# Reading a Nanobody Interface on a Transposase IS200-like Domain-Containing Protein

The target is the Transposase IS200-like domain-containing protein from Candidatus Buchananbacteria, shown here as a sequence that may be one domain of it: MANKKDPHRPPHLLRDETYYFITSRTLDGPRYFNSPEKKKMLIEIINKALKKCNFSCQNWVVLDNHYQLIIYVKESKNLGDFIKSINGASARMVNKIDKVKGRKIWYQYWDKCLEGESDFWTHVNYNHYNPVKHGYVNKMEDYEFSSYREYLKRYGKEFMDEYFEIYPVRLVGFDD

The starting binder is a nanobody, numbered, like the target, sequentially along the chain shown: EVQLVESGGGLVQAGGSLRLSCVASGINFYGSLMAWYRQPPGNERDWVATIGIRRKQYADSVKGRFTVSRDNAKNTLYLQMNSLEPEDTATYYCWDEFRRIWGQGTLVTVSS

A model of the two together, with the target as the first chain:
């Protein structure tokens, strides 16, 4: 049932004190967040929402037309408001920057409660590889708008390469 | 219920050695990403070492002196500390990265 493309998804069973994988995409895929300034603005909005909801972000990537997060969710009742605040504020700000009125930015988001350590690391690698998958860069370390450089600093290159091999991105059931 | 219990701390003279243990219960220990942190008196917790499935990594301040290891059959994480210095004085904690769980800590005091 995970990762079905269905614009009308049934409600998910929400769990507290665990990790969620979040992805949110622009309506029909336009690259509205196609500059460093727009990506930094989106990152700032995400950080504000994390603080407000008392969530912490373990892993992230921001691309031109979607963002993907792994967050630790203390109280799952706040998850909908978290995503709504990000998408609402970022849509208003990017439309203001582009001097456009009435443009719908976001289409749908997907959330998945991560099941165990293998699922967690597979999705970490999925997010970090996403800019390579979509042709933004040739190497994960060359993309500024992801958590990969933070992971490199924390764990080192050899460790990250080992975990990428052990938990390959092909195990993710979600394809963006 | 996951729990982490550290042991092996104590008083040791500079230049000495000590081995810390962290026993994990309520988890499948194999494949867990585990770490040691330490909190010097009056300071924040500092990262010391991380062990994954096959790789180990160390803070620069402990490289060559400390060795992290695991015994998966006993669900136990170890920190072997050699050539101890007074600056190594701290409460040492084990950490489960995925489950975000700290142990209660074990105090190491290195006297000159």
């Amino acid at each position: 049932m995970a990762n079905k493309k269905d614009p009308h998804r049934p409600p998910h069973l929400l769990r507290d004190e665990t990790y969620y994988f979040i992805t949110s995409r622009t309506l029909d895929g336009p690259r509205y967040f196609n500059s460093p300034e727009k990506k930094k603005m989106l990152i700032e909005i995400i950080n504000k929402a994390l603080k407000k909801c008392n969530f912490s972000c373990q892993n992230w990537v921001v691309l031109d037309n979607h963002y993907q997060l792994i967050i630790y969710v203390k109280e799952s009742k706040n998850l909908g408001d978290f995503i709504k605040s990000i998408n609402g504020a970022s849509a208003r700000m990017v439309n203001k920057i582009d001097k456009v009125k009435g443009r719908k930015i976001w289409y749908q988001y997907w959330d998945k409660c991560l099941e165990g350590e293998s699922d967690f690391w597979t999705h970490v690698n999925y997010n970090h590889y996403n800019p390579v998958k979509h042709g933004y860069v040739n190497k994960m370390e060359d993309y500024e708008f992801s958590s990969y450089r933070e992971y490199l600093k924390r764990y080192g290159k050899e460790f990250m390469d080992e975990y990428f091999e052990i938990y390959p991105v092909r195990l993710v059931g979600f394809d963006d | 219920e996951v729990q982490l219990v550290e042991s092996g701390g104590g008083l040791v003279q500079a230049g000495g050695s000590l081995r810390l243990s962290c026993v994990a219960s309520g988890i499948n220990f194999y494949g867990s990403l585990m770490a040691w942190y330490r909190q010097p008196p009056g300071n924040e917790r500092d990262w010391v070492a991380t062990i994954g499935i096959r790789r180990k990594q160390y803070a620069d301040s402990v490289k060559g002196r400390f060795t992290v290891s695991r015994d998966n059959a006993k669900n136990t994480l170890y920190l072997q500390m050699n050539s101890l210095e007074p600056e190594d004085t701290a409460t040492y904690y084990c950490w489960d990265e995925f489950r975000r769980i700290w142990g209660q800590g074990t105090l190491v005091t290195v006297s000159s």

Every structure and every binding outcome described below was computed by a model; none was measured.

## CDR1 and CDR2

The first variant combined three mutations: L33K in CDR1, and G52F and R54H in CDR2. The starting design had no pose that could be trusted, so what Leu33, Gly52 and Arg54 touched beforehand was unknown. Within the binder, the combined L33K, G52F and R54H change was predicted to decrease its affinity for the target, and the starting design remained the working design. The variant had no reliable pose either, so the contacts could not explain the result. In chemical terms, an oily side chain had become charged, the smallest residue had become a bulky aromatic, and an arginine had become a weaker base.

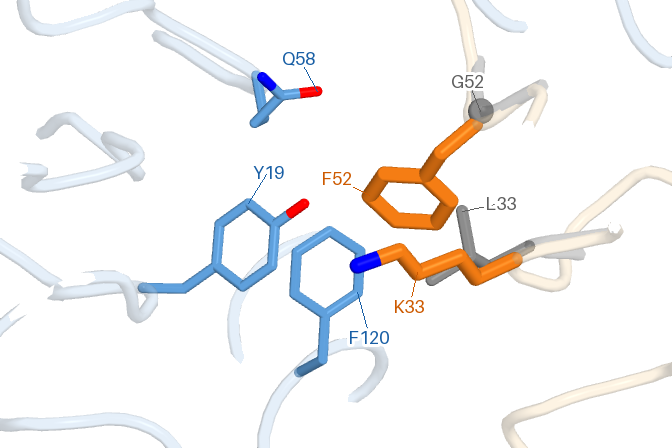
Close-up of L33K and G52F, with the old binder laid onto the new pose: old side chains in gray, new ones in orange, and the target's Tyr19, Gln58 and Phe120 in blue. Here and below, any dashes link polar atoms that lie close in one sampled model; a bond that most other predictions lack is treated as absent in the text.

The next variant carried a single mutation, Y30K, in CDR1. Again, nothing dependable was known about what Tyr30 touched. Introduced into the working design, Y30K produced a large predicted gain in binding to the target, and Lys30 was carried forward. Yet the new lysine settled on no target residue in the model, so direct contact does not account for the gain. An indirect effect is possible, since the binder gained a positive charge and lost an exposed aromatic ring, but that is only a guess. The new working design did have a pose that could be read, and the variants that follow are described against it.

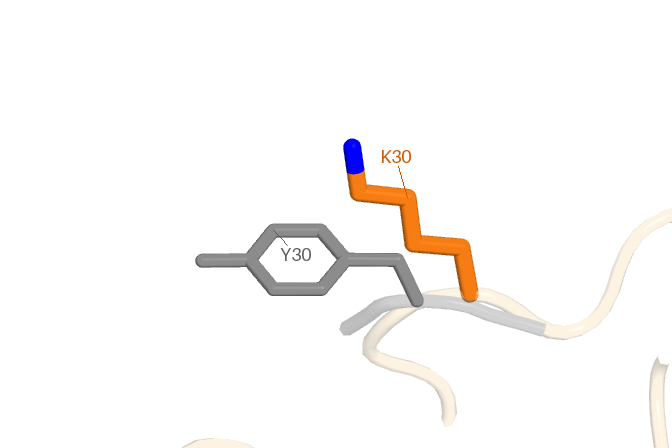
Close-up of Y30K, with no target residue close enough to be drawn.

## The loops around Tyr19 and Glu117

The third variant brought together S32F in CDR1, I53T in CDR2 and F98Y in CDR3. In the working design, Ser32 hydrogen-bonded to the target's Glu117, on a helix. Ile53 made a backbone hydrogen bond to Tyr163 and packed against Tyr163, Ile166 and Tyr167. Phe98 made a backbone hydrogen bond to Tyr19 and nestled among Tyr19, Gly116, Glu117 and Phe120. So here's the deal with the S32F, I53T and F98Y variant: it was predicted to bind the target worse, and the working design stood. Phe32 still lay against Glu117 but lost the hydrogen bond. Thr53 kept its backbone bond but packed only on Ile166, while Tyr98 reproduced all of Phe98's contacts. The likelier costs were therefore at positions 32 and 53, where polar and oily contacts respectively had shrunk, though the two were not separated.

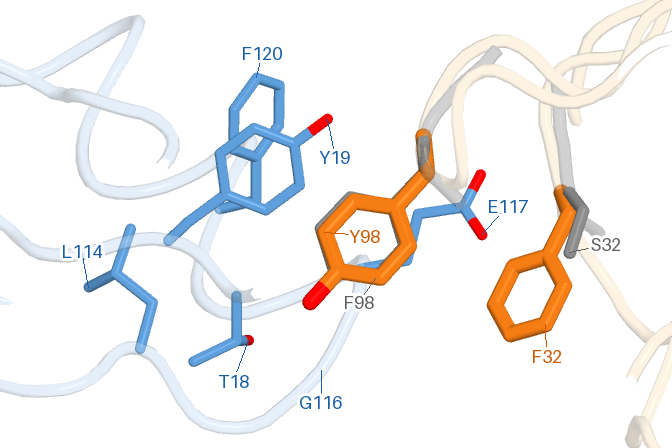
Close-up of F98Y and S32F, with the target's Thr18, Tyr19, Leu114, Gly116, Glu117 and Phe120.

Another trio followed: S32E in CDR1, with F98L and R100K in CDR3. Ser32 and Phe98 had the contacts just described, and Arg100 packed against the target's Tyr72, on a strand. The predicted interaction made by the S32E, F98L and R100K variant lost a great deal of strength against the working design, which was kept. No trustworthy pose emerged, so there were no new contacts to compare. One plausible factor was Glu32, which would have placed a negative charge near the negative Glu117, but its partners may have contributed as much.

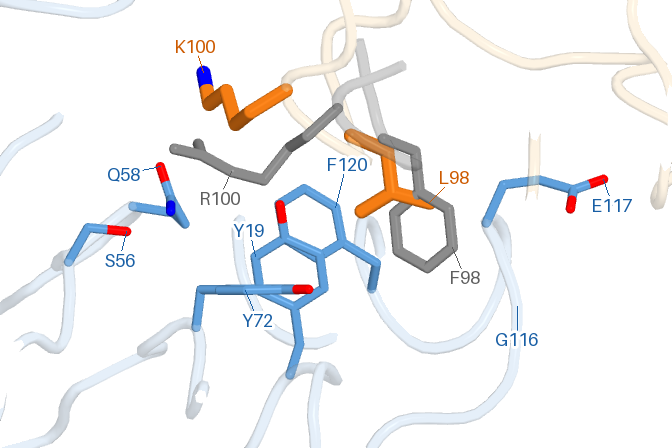
Close-up of F98L and R100K, with the target's Tyr19, Ser56, Gln58, Tyr72, Gly116, Glu117 and Phe120.

## CDR2 at Glu158, and both sides of the loops

R55T was tried alone. Arg55, in CDR2, packed against the target's helical Glu158 and formed a salt bridge with it. Once R55T was made, the interaction with the target was predicted to be preserved, about as strong as in the working design, so Arg55 stayed. Thr55 gave up the salt bridge but touched Glu158 and Phe159 and hydrogen-bonded to Glu162, while Ile53 lost its contact with Tyr167. The new polar contact probably offset the lost charge pairing.

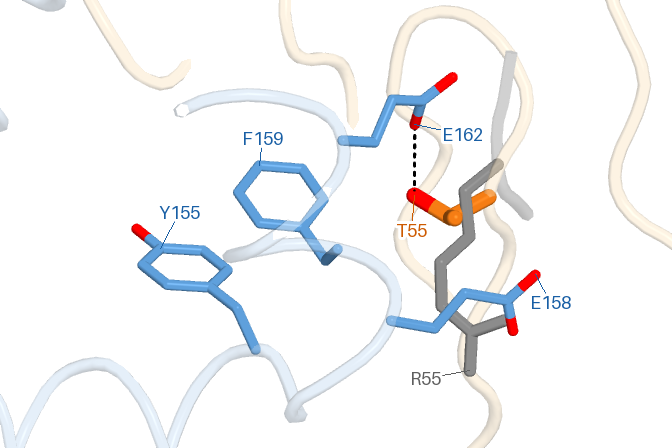
Close-up of R55T, with the target's Tyr155, Glu158, Phe159 and Glu162.

The next variant spanned all three loops: L33N, R54H and F98M. Leu33 made a backbone hydrogen bond to Glu117 and packed on Tyr155 and Phe159. Arg54 packed on Glu162 and Ile166 and formed a salt bridge with Glu162. Phe98 sat in its pocket around Tyr19 and Phe120. With L33N, R54H and F98M, the overall complex seemed much more loosely bound in the prediction, and the mutations were dropped. The model gave no dependable pose. Asn33 was a polar replacement for an oily residue facing two aromatic ones, which may have hurt, but the trio cannot be untangled.

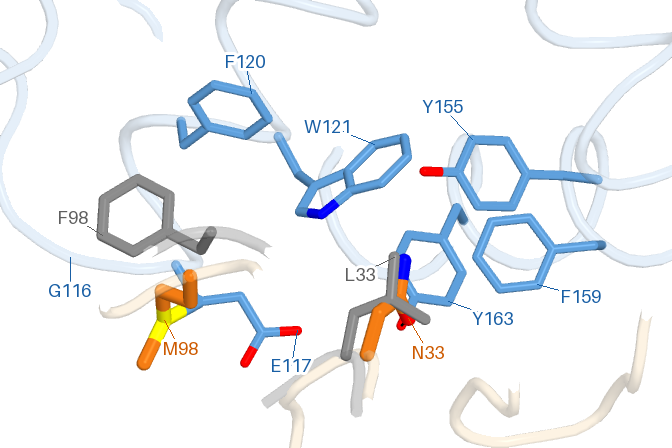
Close-up of F98M and L33N, with the target's Gly116, Glu117, Phe120, Trp121, Tyr155, Phe159 and Tyr163.

R100Y then tested one CDR3 position by itself. Arg100 packed against Tyr72. Within the binder, the R100Y change was predicted to decrease its affinity for the target sharply, and Arg100 was retained. Here the loss belonged to one mutation. With no reliable pose for Tyr100, the cause stayed uncertain; the loss of arginine's positive charge is a reasonable suspect, since tyrosine could still have offered a ring to Tyr72.

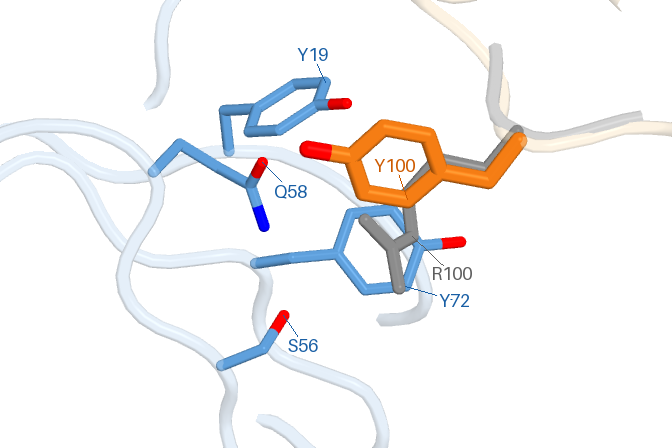
Close-up of R100Y, with the variant laid onto the earlier design's pose and the target's Tyr19, Ser56, Gln58 and Tyr72.

Three neighbors in CDR2 changed next: I53N, R54N and R55F. Ile53 packed on Tyr163, Ile166 and Tyr167, Arg54 paired with Glu162, and Arg55 paired with Glu158. Introduced into the working design, I53N, R54N and R55F together produced a large predicted loss in binding to the target, and none was kept. No confident placement was available. The trio removed two positive charges facing acidic residues and an oily side chain facing Ile166, a combination that plausibly weakened this whole edge.

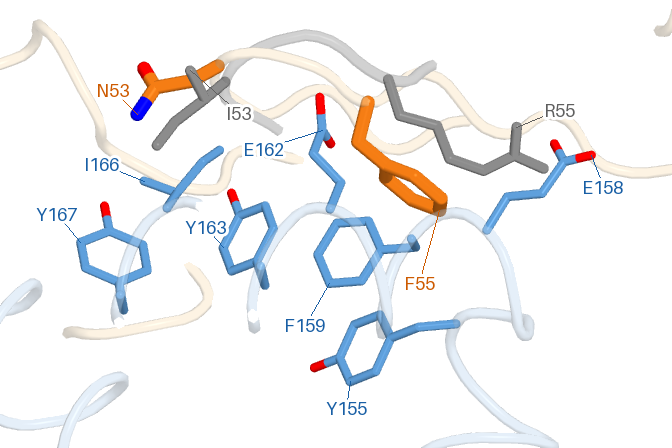
Close-up of R55F and I53N, with the variant laid onto the earlier design's pose and the target's Tyr155, Glu158, Phe159, Glu162, Tyr163, Ile166 and Tyr167.

## CDR3 and CDR1 along the aromatic helices

E97F was a single mutation in CDR3. Glu97 formed a salt bridge with the target's Arg154 and a hydrogen bond to Tyr155. So here's the deal with the E97F variant: it was predicted to bind the target about the same, and Glu97 stayed in the working design. Phe97 abandoned both polar contacts and packed instead on Phe120 and Trp121. Aromatic packing had apparently paid for the lost charge pairing.

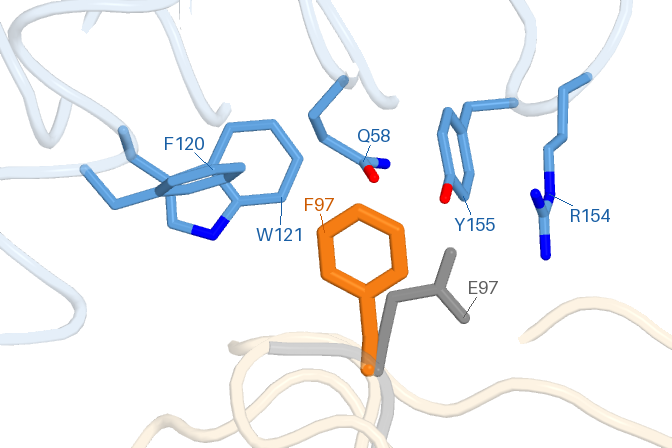
Close-up of E97F, with the target's Gln58, Phe120, Trp121, Arg154 and Tyr155.

The following variant joined G31V in CDR1, R54Q in CDR2 and F98L in CDR3. Gly31 only grazed Glu117 and Tyr163, whereas Arg54 held its salt bridge to Glu162 and Phe98 its contacts around Tyr19. The predicted interaction made by the G31V, R54Q and F98L variant lost much of its strength against the working design, which went forward unchanged. Again, the pose was too uncertain to read. Gln54 is polar but uncharged, so it could not have kept the salt bridge; how much that mattered beside the other two changes is unknown.

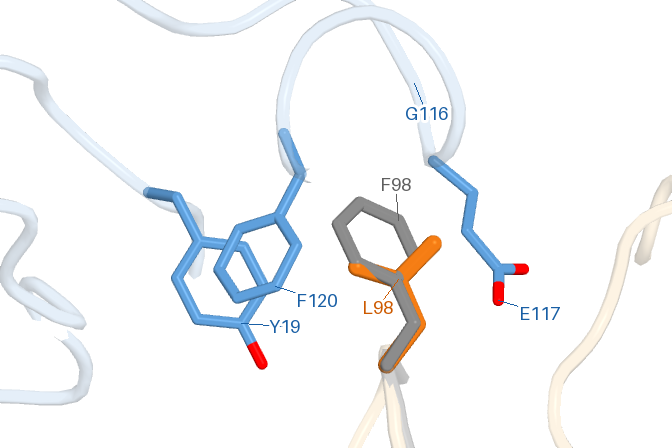
Close-up of F98L, with the variant laid onto the earlier design's pose and the target's Tyr19, Gly116, Glu117 and Phe120.

S32K, L33I and F98P came next, two in CDR1 and one in CDR3. Ser32 hydrogen-bonded to Glu117, Leu33 packed on Tyr155 and Phe159, and Phe98 packed around Tyr19 and Phe120. Once S32K, L33I and F98P were made, the interaction with the target was predicted to be badly undermined, and the working design was left alone. There was no dependable pose. Pro98 lacks the aromatic ring that had faced Tyr19 and Phe120, which may explain part of the loss, though no single mutation was isolated.

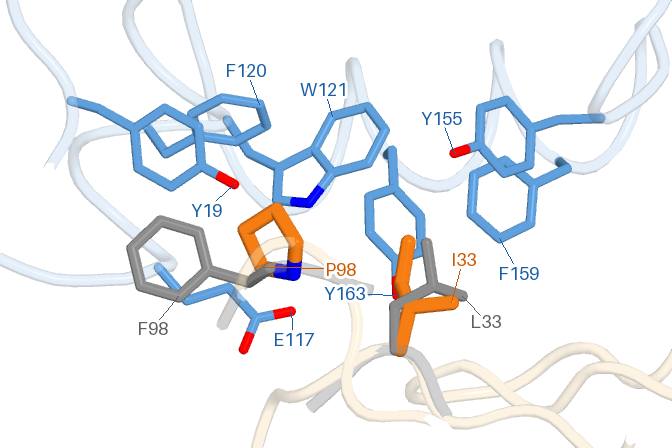
Close-up of F98P and L33I, with the variant laid onto the earlier design's pose and the target's Tyr19, Glu117, Phe120, Trp121, Tyr155, Phe159 and Tyr163.

## CDR2 beside Glu162 and Tyr163

This variant rewrote three consecutive CDR2 residues: G52S, I53T and R54L. Gly52 brushed Phe159 and Tyr163, Ile53 packed on Tyr163, Ile166 and Tyr167, and Arg54 bridged to Glu162. With G52S, I53T and R54L, the overall complex seemed far more loosely bound in the prediction, so Gly52, Ile53 and Arg54 remained. No clear pose was found. Leu54 could not pair with the acidic Glu162, a likely but unproven contributor.

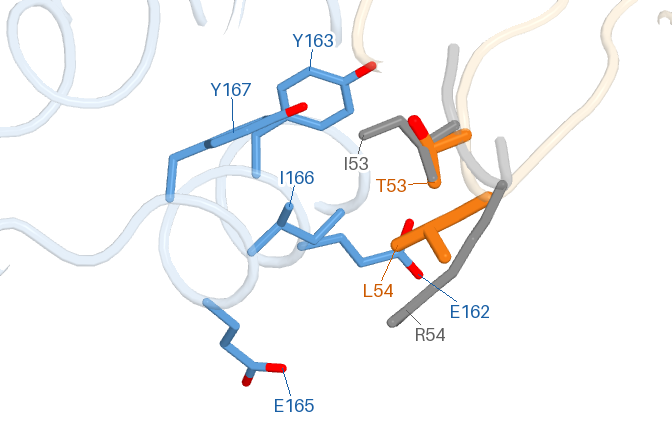
Close-up of R54L and I53T, with the target's Glu162, Tyr163, Glu165, Ile166 and Tyr167.

S32N in CDR1 was then combined with G52R and R55S in CDR2. Ser32 hydrogen-bonded to Glu117, Gly52 had its light contact with Phe159 and Tyr163, and Arg55 paired with Glu158. Within the binder, the S32N, G52R and R55S change was predicted to decrease its affinity for the target greatly, and the working design was kept. The pose was not reliable. Arg52 put a long side chain where glycine had none, so crowding is possible, but the model did not show it.

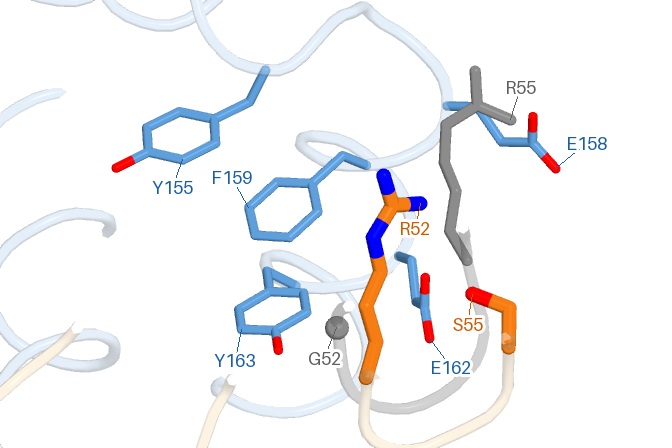
Close-up of R55S and G52R, with the target's Tyr155, Glu158, Phe159, Glu162 and Tyr163.

I53L and R54K in CDR2 were paired with R100I in CDR3. Ile53 packed on Tyr163, Ile166 and Tyr167, Arg54 bridged to Glu162, and Arg100 lay against Tyr72. Introduced into the working design, I53L, R54K and R100I produced a large predicted loss in binding to the target, and all three were set aside. No pose could be trusted. The first two swaps kept the oily or charged character of the original, whereas R100I removed a charge, making it the likelier culprit, though not a proven one.

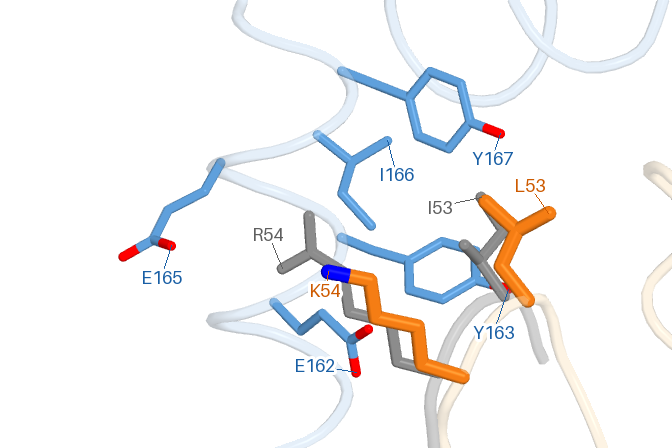
Close-up of I53L and R54K, with the target's Glu162, Tyr163, Glu165, Ile166 and Tyr167.

## Glu117, Tyr155 and Trp121 together

The next variant united S32K in CDR1, Q57V in CDR2 and E97F in CDR3. Ser32 hydrogen-bonded to Glu117, the Gln57 side chain hydrogen-bonded to the backbone of Tyr155 and packed on that residue, and Glu97 bonded to Arg154 and Tyr155. So here's the deal with the S32K, Q57V and E97F variant: it was predicted to bind the target better, and all three mutations entered the working design. Lys32 packed on Glu117 and formed a salt bridge with it, Val57 kept only the packing on Tyr155, and Phe97 packed on Phe120 and Trp121. Elsewhere, Thr50 gained packing on Tyr155 and Phe159, and Arg54 gained a backbone hydrogen bond to Glu162; Leu33 lost its backbone bond to Glu117, and Ile53 its contact with Tyr167. The opposite charges of Lys32 and Glu117 offer a sensible partial reason, but the three mutations were never separated in this combination.

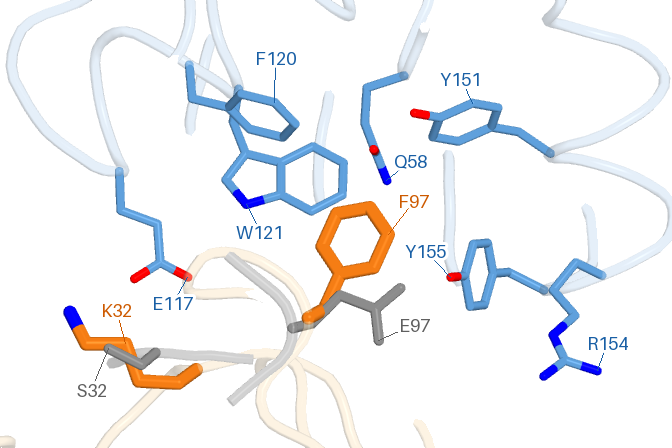
Close-up of E97F and S32K, with the target's Gln58, Glu117, Phe120, Trp121, Tyr151, Arg154 and Tyr155.

## The final complex

That last variant was the overall best, predicted to bind far better than the starting design, with a modelled interface of only moderate confidence. It differed from the start by Y30K, S32K, Q57V and E97F: EVQLVESGGGLVQAGGSLRLSCVASGINFKGKLMAWYRQPPGNERDWVATIGIRRKVYADSVKGRFTVSRDNAKNTLYLQMNSLEPEDTATYYCWDFFRRIWGQGTLVTVSS

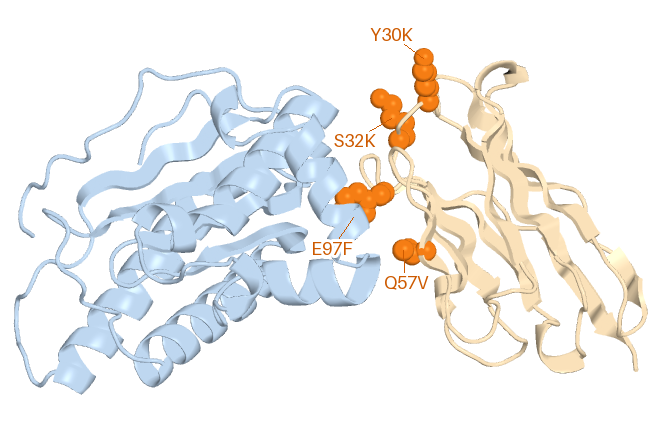
The whole final complex, with the target in pale blue, the binder in pale orange, and the side chains that differ from the start shown as orange spheres.

## What this target wants from a binder

The predictions favor a binder that meets an acidic, aromatic surface with positive charge at its edges and oily or aromatic side chains between them.

In CDR3, Arg100 has the clearest support: R100Y alone was predicted to be very costly, and groups containing lysine or isoleucine there also fared far worse. In the final model, Arg100 reached Tyr19, Tyr72 and Ser56, and Arg99 paired with Glu117. Position 98 appears to want an aromatic ring among Tyr19, Gly116, Glu117 and Phe120. Tyrosine kept those contacts, while leucine, methionine and proline appeared only in groups that lost heavily. Position 97 tolerated either a charged partner for Arg154 or a phenylalanine against Phe120 and Trp121.

In CDR2, the predictions favor keeping Ile53 against Tyr163 and Ile166, and Arg54 beside Glu162. Every group that altered either one did worse, even with the conservative leucine and lysine, but neither was tested alone. Arg55 looks more forgiving, since threonine matched it. Gly52 is best left small as a precaution, and a valine at 57 can rest against Tyr155.

In CDR1, an oily Leu33 suits Trp121, Tyr155 and Phe159, and a lysine at 32 can pair with Glu117, although it also appeared in one failed group. A glutamate at 32 is best avoided. Lys30 was strongly favored, for reasons its contacts do not reveal.